# Nanobody edits against a tRNA(adenine(34)) deaminase

The target is the tRNA(adenine(34)) deaminase of a Gammaproteobacteria bacterium.

Target sequence: MNHNDYMQIALDELHAGVKSGLNPVGSIIVRHKDGEIIGRGRNLVPIHNDPTAHAEVIAIRQACDHSGMPKLTDCTLYTTLEPCPMCCWAILTAGIEQLVLGARLTVIKKVNYGDYTVENLVAMTNANITITTGIREEECARLRSAWELR

Starting nanobody, numbered sequentially rather than by an antibody scheme: QVQLVESGGGLVQAGGSLRLSCAASGRTSSIRRMAWFRQAPGKEREFVAAVARSGSTDYADSVKGRFTISRDNAKNTVFLQMNSLKPEDTAVYYCAAIVDDDDNPSGDDIYYWGQGTQVTVSS

Backbone model:
């Protein structure tokens, strides 16, 4: 499976979230050795009453439970929207080696993160992480933008 | 601040109907969507239905065709018509108002919750 195929699975999480009345962001974690999806996440903030229950964090928690380890060094995280600063640090803390994203945070009209981009935050560290952009970008951006206008 | 008051819950036999109401007050112009969630004992709170400012509606699969959400914009009130009720619909039903955080925008939704109204469906 290629990046477009895995991003479709993250989009399936996004669509399930929208059907459940939830913020349209989906994330998955793929283990490199066998291509197995070991974590899936969607926004669960209102369900868990937890401001940290973003799609990326939920996927990380599930993947760590699956592997029995608090590190995901041989994994790729796919997400439909650029991680916010909190989720970016969670990705780095987990030791994830590859991040693949769809849409950028610029599709959200009111965001107060200053000059933040995922690249800028990663550059503050010595983390060995590869960031791949533009995967299903137009589709991911359209879905998130439609939510902003509702 | 947004305040929400639910009403219309109660005890009903299977196959029956109930209509829930939720009245919003306070900074109601900031409300982007209104929704119903429910929580049964020992289970997580789950989505039931929502209506956006645009009038667009969404339903959980478990209630499609049986429940209808509607909105009276003039009174800032949302309704949930529940028909063909089943024992598994027994839960506390919570009204939610989803607003933008104009003071500290983060792209996240801000939720205001009502206190809940009990719905019990007997067999």
């Amino acid at each position: 499976m290629n990046h477009n195929d895995y991003m479709q699975i993250a989009l399936d999480e996004l669509h399930a979230g929208v059907k459940s009345g939830l913020n349209p962001v989906g994330s998955i974690i793929v283990r490199h050795k066998d291509g197995e999806i070991i974590g899936r996440g969607r926004n669960l903030v209102p369900i868990h009453n937890d401001p940290t229950a973003h799609a990326e964090v939920i996927a990380i928690r599930q993947a760590c439970d699956h592997s029995g380890m608090p590190k995901l060094t041989d994994c790729t995280l796919y997400t439909t929207l650029e991680p916010c600063p909190m989720c970016c640090w969670a990705i780095l803390t987990a030791g994830i080696e590859q991040l693949v994203l769809g849409a950028r945070l610029t599709v959200i009209k009111k965001v107060n993160y200053g000059d933040y981009t995922v690249e800028n935050l990663v550059a503050m560290t010595n983390a060995n992480i590869t960031i791949t952009t533009g995967i299903r970008e137009e589709e991911c951006a359209r879905l998130r933008s439609a939510w902003e206008l509702r | 601040q947004v305040q929400l008051v639910e009403s219309g819950g109660g005890l009903v036999q299977a196959g029956g109907s109930l209509r829930l109401s939720c009245a919003a007050s306070g900074r109601t112009s900031s409300i982007r969507r209104m929704a119903w969630f429910r929580q049964a004992p020992g289970k997580e709170r789950e989505f039931v239905a929502a209506v956006a400012r645009s009038g667009s509606t969404d339903y959980a699969d478990s209630v499609k065709g049986r429940f209808t959400i509607s909105r009276d914009n003039a009174k800032n009130t949302v309704f949930l018509q529940m028909n063909s009720l089943k024992p598994e619909d027994t839960a506390v039903y919570y009204c939610a108002a989803i607003v933008d955080d104009d003071d500290n925008p983060s792209g996240d939704d801000i939720y205001y919750w009502g206190q809940g109204t009990q719905v019990t469906v007997s067999s």

All structures and binding effects here are model predictions, and experiments might show something different.

## The CDR3 loop

Q: What happens when the starting nanobody takes D108S and Y111R in CDR3?

A: Predicted affinity decreases sharply. Originally, binder Asp108 hydrogen-bonds to and rests against target His54, while binder Tyr111 lies on target Pro46. The mutant cannot be placed on the target with confidence, so there are no new contacts to interpret, and neither edit can be singled out. The starting design remains the template, meaning the best design so far.

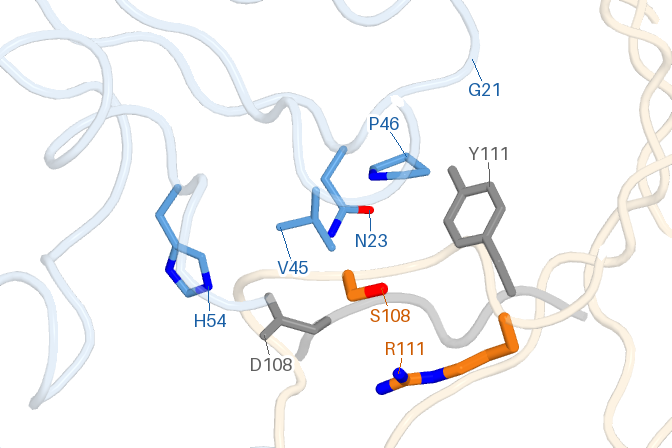
Y111R and D108S near target Val45, Pro46 and His54, with old side chains in gray, new ones in orange and target residues in blue. Here and below, any dashes link polar atoms that lie close in one sampled model; a bond that most other predictions lack is treated as absent in the text.

Q: How do G107A and D109E, in the same loop, compare?

A: This mutant is predicted to bind more tightly. Binder Ala107 keeps the glycine's backbone hydrogen bond to target Arg144 and adds bonds to Asn23 and Tyr113. Binder Glu109 preserves the hydrogen bond to target Trp147, and its longer side chain also meets Asn23. In CDR1, Arg32 gains a salt bridge to target Glu148. Alanine may steady the loop while glutamate adds reach, but their effects cannot be separated. Both edits enter the template.

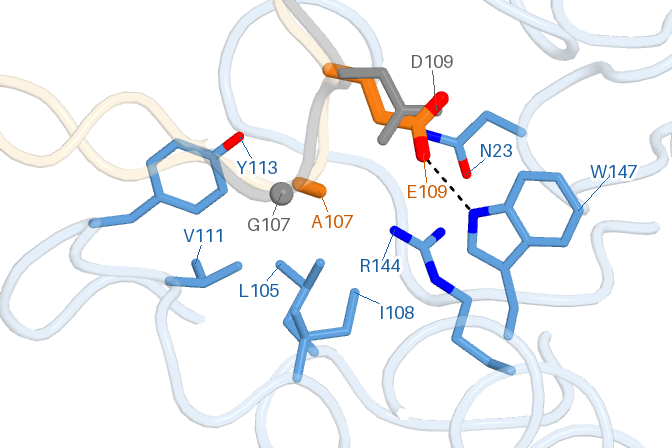
G107A and D109E among target Asn23, Tyr113, Arg144 and Trp147.

Q: What if those positions change again, to A107Q and E109L?

A: Predicted affinity is lower. Binder Gln107 reaches target His54 but lacks the alanine's backbone bond to Tyr113. Binder Leu109 still touches target Trp147, though its hydrocarbon side chain cannot accept a hydrogen bond, and the contact with Asn23 goes. Binder Arg32 also loses its salt bridge. These polar losses may outweigh the new packing, and the template stays.

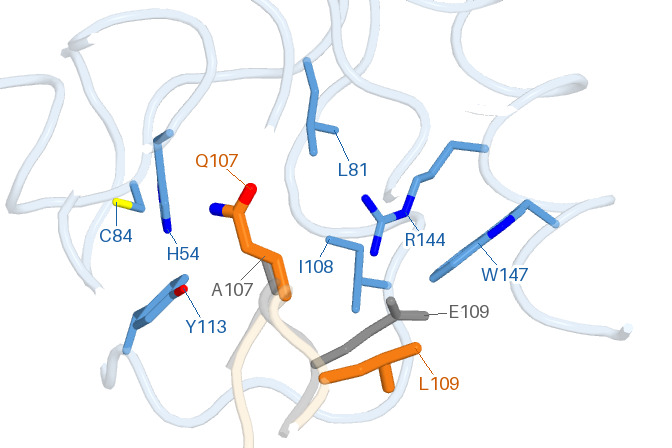
A107Q and E109L with target His54, Tyr113, Arg144 and Trp147.

Q: What does D100G do on its own?

A: It is predicted to be harmful and is not kept. Asp100, in CDR3, forms a salt bridge with target Lys110, whereas glycine hardly reaches that residue. Losing the charge pair is the likely cause, although glycine could also loosen the loop.

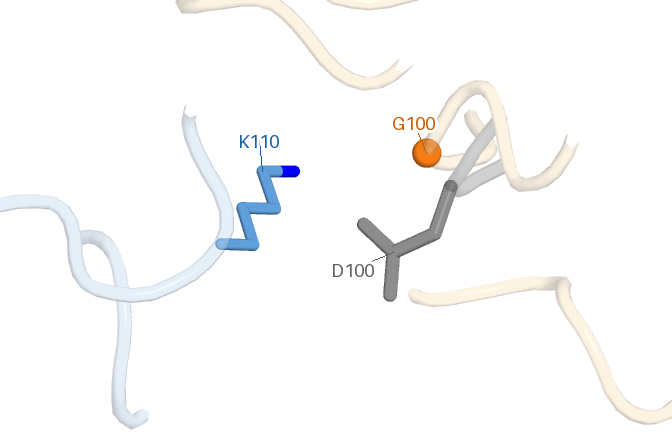
D100G beside target Lys110.

## CDR2 and CDR3 on either side of the site

Q: How does a mutant with A52G in CDR2 and Y111H in CDR3 fare?

A: It is predicted to bind more weakly. Binder Ala52 rests on target Arg150, and without its methyl group the position has no lasting contact. Binder His111 still lies on target Pro46, as the tyrosine does. Elsewhere, binder Arg32 loses its salt bridge and Ala107 its bond to target Tyr113. The gap at position 52 is a plausible cost, but the smaller, more polar ring at 111 could contribute. Neither edit is kept.

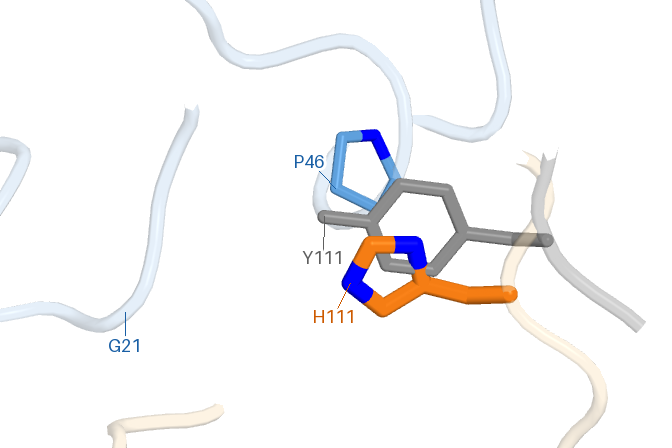
Y111H near target Gly21 and Pro46.

Q: And S56R in CDR2 together with D108E?

A: Predicted affinity decreases, so the template is unchanged. Binder Ser56 only grazes target Arg150. Arginine presses against it, bringing like charges together, which is probably unfavorable. Binder Glu108 retains the aspartate's hydrogen bond to target His54 and adds packing there, but neighboring Glu109 loses touch with target Asn23. Either edit could be responsible.

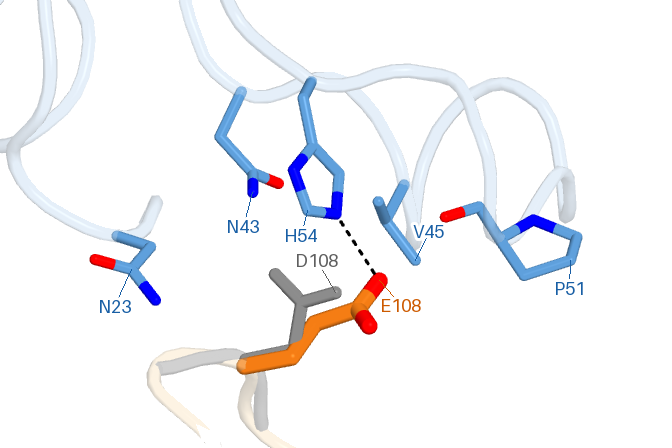
D108E with target Asn23, Val45 and His54.

Q: What comes of pairing S54D in CDR2 with S106V in CDR3?

A: Predicted affinity increases. Binder Asp54 lies against target Arg150 as the serine does, placing a negative charge nearby without a salt bridge. Binder Val106 keeps the packing on target Tyr113 and adds a backbone hydrogen bond to it.

The surrounding contacts rearrange. Binder Ser56 now hydrogen-bonds to target Arg150, and binder Asp108 leaves target His54 for a hydrogen bond to Asn23 and a salt bridge with Arg144. Binder Ala107 gives up its bonds to target Asn23 and Tyr113. The gain may come from this network as a whole, and both edits join the template.

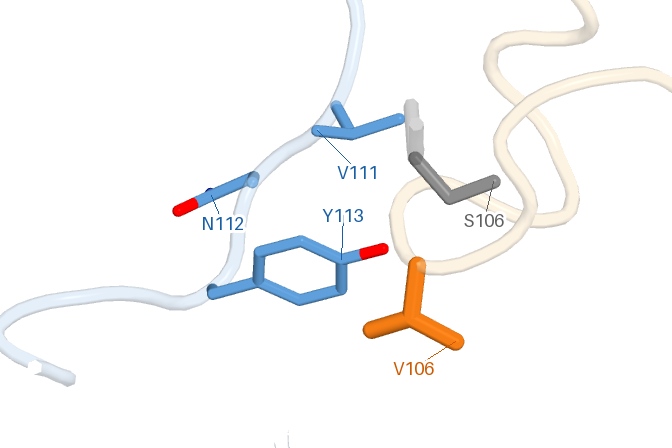
S106V beside target Val111, Asn112 and Tyr113.

Q: Do T57Q in CDR2 and Y111F in CDR3 make a difference?

A: Predicted affinity is about the same. Threonine and glutamine at binder position 57 both merely brush target Arg150. Binder Phe111 stays on target Pro46 but drops the tyrosine's contact with Val45. The ring therefore seems to matter more than its hydroxyl group. The template keeps its residues.

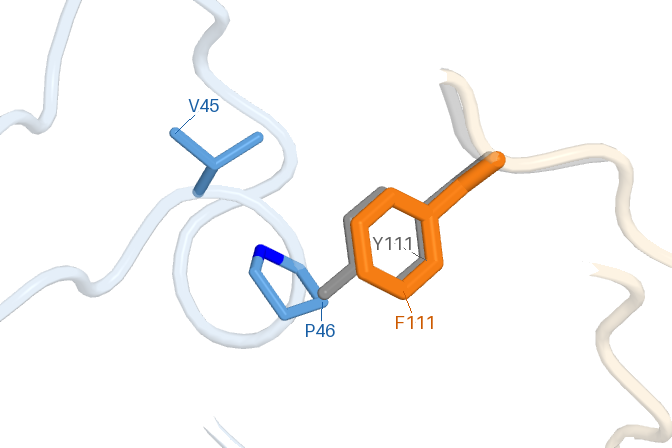
Y111F next to target Val45 and Pro46.

Q: What is the effect of A52W alone?

A: This edit is predicted to be helpful. Binder Ala52 touches only target Arg150, while tryptophan spans both Arg150 and Trp147. A broad aromatic ring suits an arginine's flat, charged end and another aromatic side chain, which probably explains the gain, even though binder Asp54 no longer touches Arg150. Trp52 becomes part of the template.

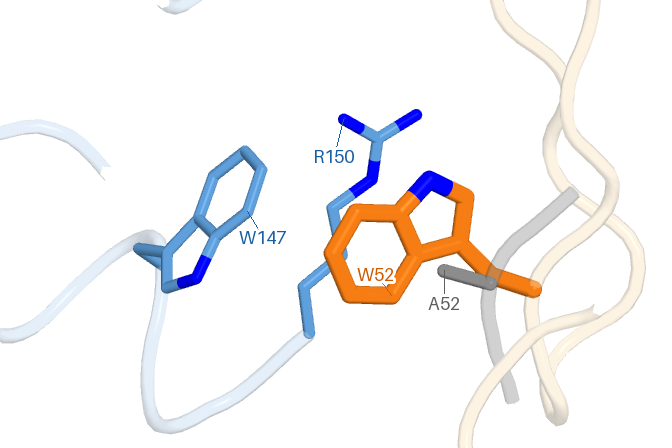
A52W with target Trp147 and Arg150.

## The end of CDR3 and the middle of CDR2

Q: Where do D108Y and E109D leave the design?

A: Predicted affinity is essentially unchanged. Binder Tyr108 gives up the aspartate's salt bridge with target Arg144 but also removes a negative charge near Glu148. It lies against target Asn23, Ile108, Lys110 and Val111, and hydrogen-bonds to Arg144, Trp147 and Glu148. Meanwhile, the shorter binder Asp109 loses the glutamate's hold on target Asn23 and Trp147. Gains and losses may cancel, and neither edit is adopted.

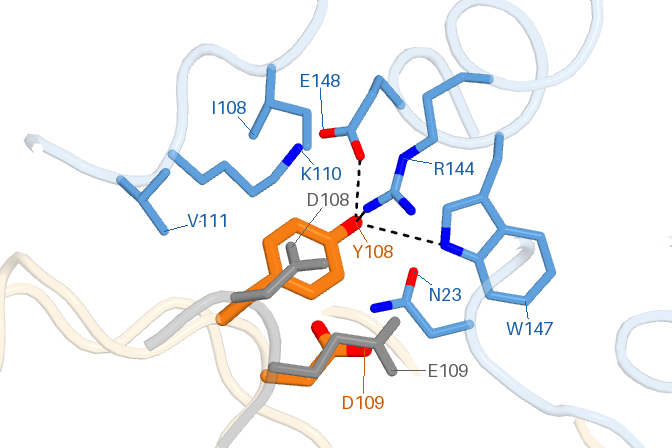
D108Y and E109D among target Asn23, Val111, Arg144, Trp147 and Glu148.

Q: What does the single edit Y111D bring?

A: Predicted affinity is far lower. Binder Tyr111 covers target Val45 and Pro46, a nonpolar patch poorly suited to a small, charged side chain. The nanobody shifts, and its Asp111 instead forms a salt bridge with target Lys110. Binder Arg33 comes off target Trp147, and framework Phe37 comes off target Ile47. The ring appears to anchor the pose in a way the new charge pair cannot replace. The template retains Tyr111.

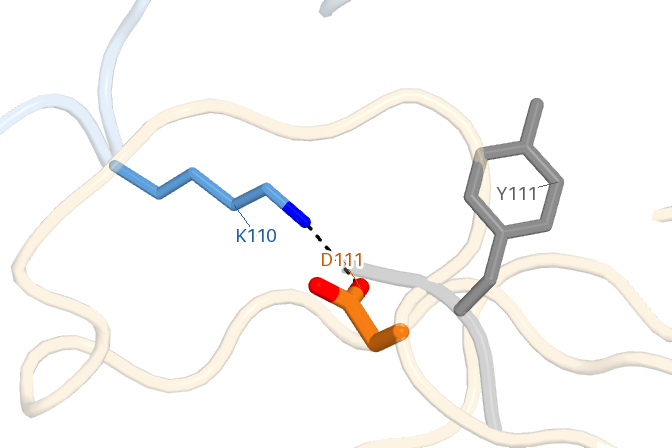
Y111D and target Lys110, with the old binder laid onto the new pose.

Q: How does T57Q behave by itself?

A: It is predicted to be harmless, with no clear benefit, and is left out. Either side chain at this binder position makes only glancing contact with target Arg150. This also supports reading Y111F, its earlier partner, as roughly neutral.

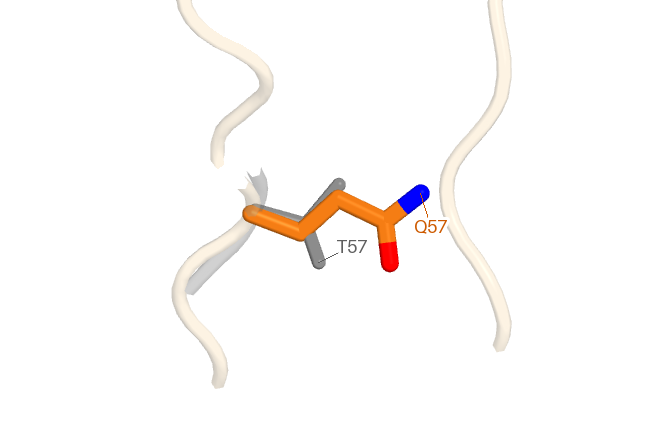
T57Q, with no target residue close enough to be drawn.

Q: What about combining W52Y with D108E?

A: The mutant is predicted to bind more weakly and does not replace the template. Binder Tyr52 keeps the tryptophan's contacts with target Trp147 and Arg150 and adds a hydrogen bond to Trp147. Binder Glu108, however, loses the aspartate's links to target Asn23 and Arg144 and just skims Val111. The longer acid may fit poorly here, but the smaller ring at position 52 could share the cost.

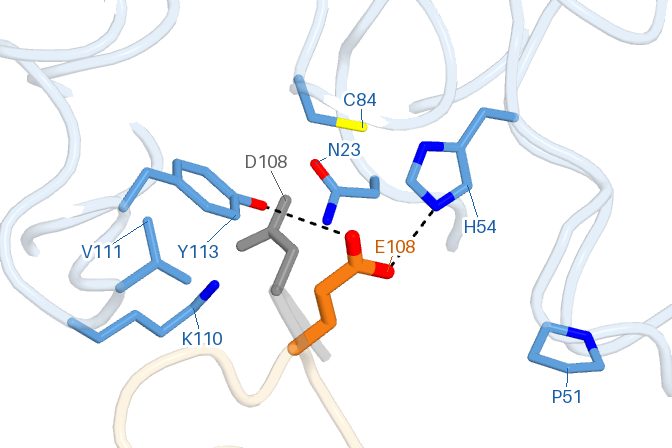
D108E among target Asn23, His54, Val111 and Tyr113.

## CDR1 and the neighboring loops

Q: What follows from R32W in CDR1 with D108L in CDR3?

A: Predicted affinity holds about level. Binder Arg32 hydrogen-bonds to the backbone of target Trp147 and Glu148, but sits near the similarly charged Lys110. Tryptophan exchanges all this for packing on target Trp147, Glu148 and Arg150. Binder Leu108 trades the aspartate's polar links for nonpolar contact with target Ile108 and Val111, and binder Glu109 picks up a hydrogen bond to target Asn23. Packing seems able to stand in for the lost bonds, but the template stays.

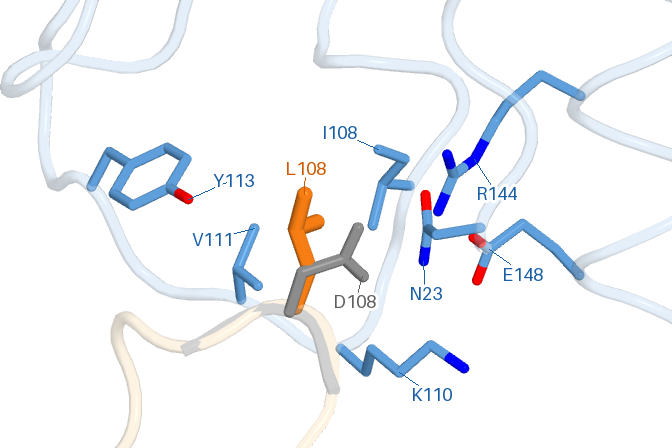
D108L with target Asn23, Ile108, Val111 and Arg144.

Q: How does CDR1 respond to R32V and R33L?

A: Predicted affinity decreases greatly, and both edits are dropped. Binder Val32 loses the arginine's backbone bonds and scarcely reaches target Lys110 or Arg150. Binder Leu33 makes no stable contact, whereas Arg33 rests on target Trp147. Since tryptophan is tolerated at position 32, the problem may be lost reach rather than lost charge there, though R33L could account for much of the decline.

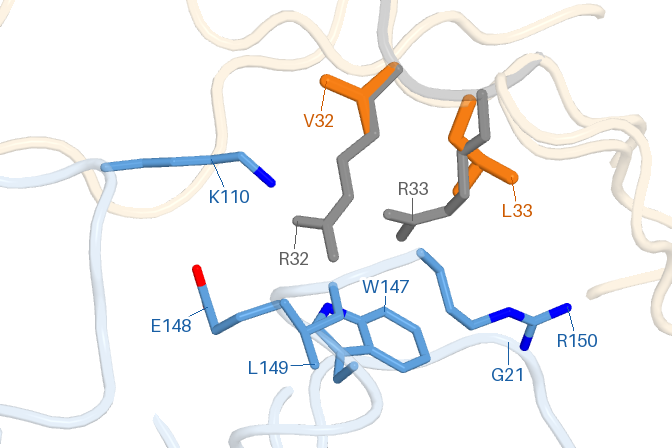
R32V and R33L near target Lys110, Trp147, Glu148 and Arg150.

Q: What happens with S56E in CDR2 alongside D108L?

A: The pair is predicted to be harmless but no better, so it is not carried forward. Binder Glu56 turns the serine's hydrogen bond with target Arg150 into a salt bridge. Binder Leu108 again lies on target Ile108 and Val111 instead of bonding to Asn23 and Arg144. An exposed charge pair may add little over a hydrogen bond, or the edits may offset each other.

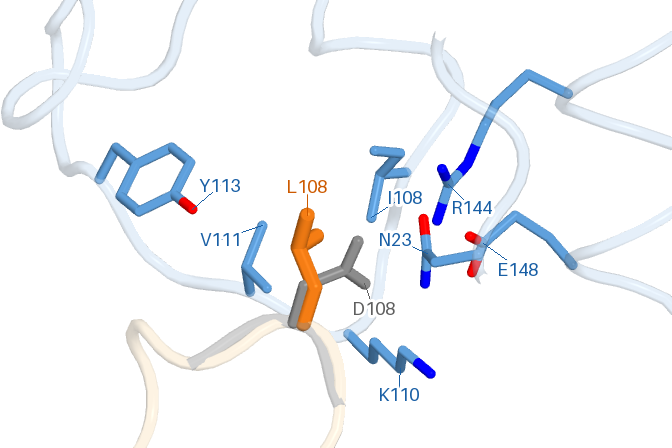
D108L near target Ile108, Val111, Arg144 and Glu148.

Q: How do D58E in CDR2 and P105A in CDR3 turn out?

A: Predicted affinity is lower, and the template stands. Binder Glu58 keeps the aspartate's salt bridge with target Arg150. Binder Ala105 keeps the proline's backbone hydrogen bond to target Asn112 and adds packing on Val111 and Asn112, though binder Val106 stops resting on target Tyr113. The contacts do not clearly explain the decline. Losing proline's rigidity is one possibility.

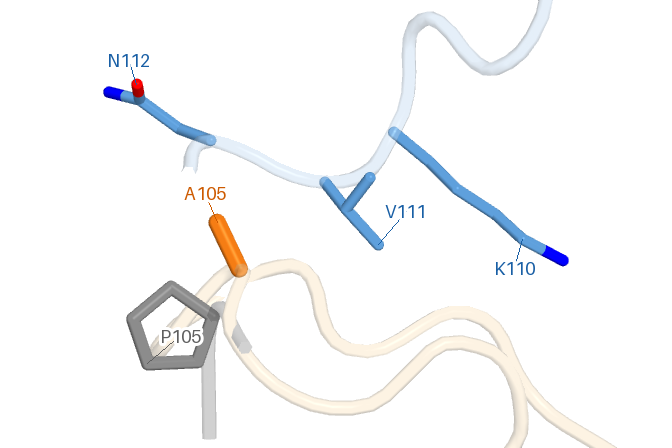
P105A beside target Lys110, Val111 and Asn112.

## The whole interface

The best design carries A52W, S54D, S106V, G107A and D109E. It is predicted to bind much more tightly than the starting nanobody, and its interface is modelled with confidence.

Its sequence: QVQLVESGGGLVQAGGSLRLSCAASGRTSSIRRMAWFRQAPGKEREFVAAVWRDGSTDYADSVKGRFTISRDNAKNTVFLQMNSLKPEDTAVYYCAAIVDDDDNPVADEIYYWGQGTQVTVSS

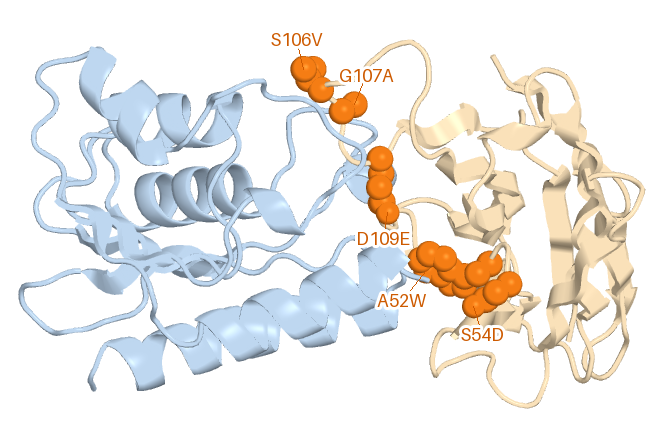
The whole final complex, with the target in pale blue, the binder in pale orange and side chains that differ from the start as orange spheres.

Around target Trp147 and Arg150, the predictions favor a large aromatic residue at binder position 52, with tryptophan the best supported. They also favor acidic or small polar neighbors at 54, 56 and 58, and long side chains at CDR1 positions 32 and 33. Position 57 contributes little.

On target Val45 and Pro46, they favor tyrosine or phenylalanine at binder position 111. Framework Phe37, Glu44, Phe47 and Trp113 add contacts with target Ser20, Gly21 and Pro46 to His48, although none of these is edited.

Elsewhere in CDR3, the favored set is Asp100 near target Lys110, Pro105 and Val106 bonding through the backbone to target Asn112 and Tyr113, a small Ala107, and Glu109 reaching target Asn23 and Trp147. In the combinations tried, binder position 108 accepts aspartate, leucine or tyrosine, while both mutants with glutamate there have lower predicted affinity.

The predictions argue against charge at binder position 111, glycine at 100, and shortening both CDR1 arginines together. More tentatively, they disfavor glycine at 52 and a positive charge at 56, next to target Arg150.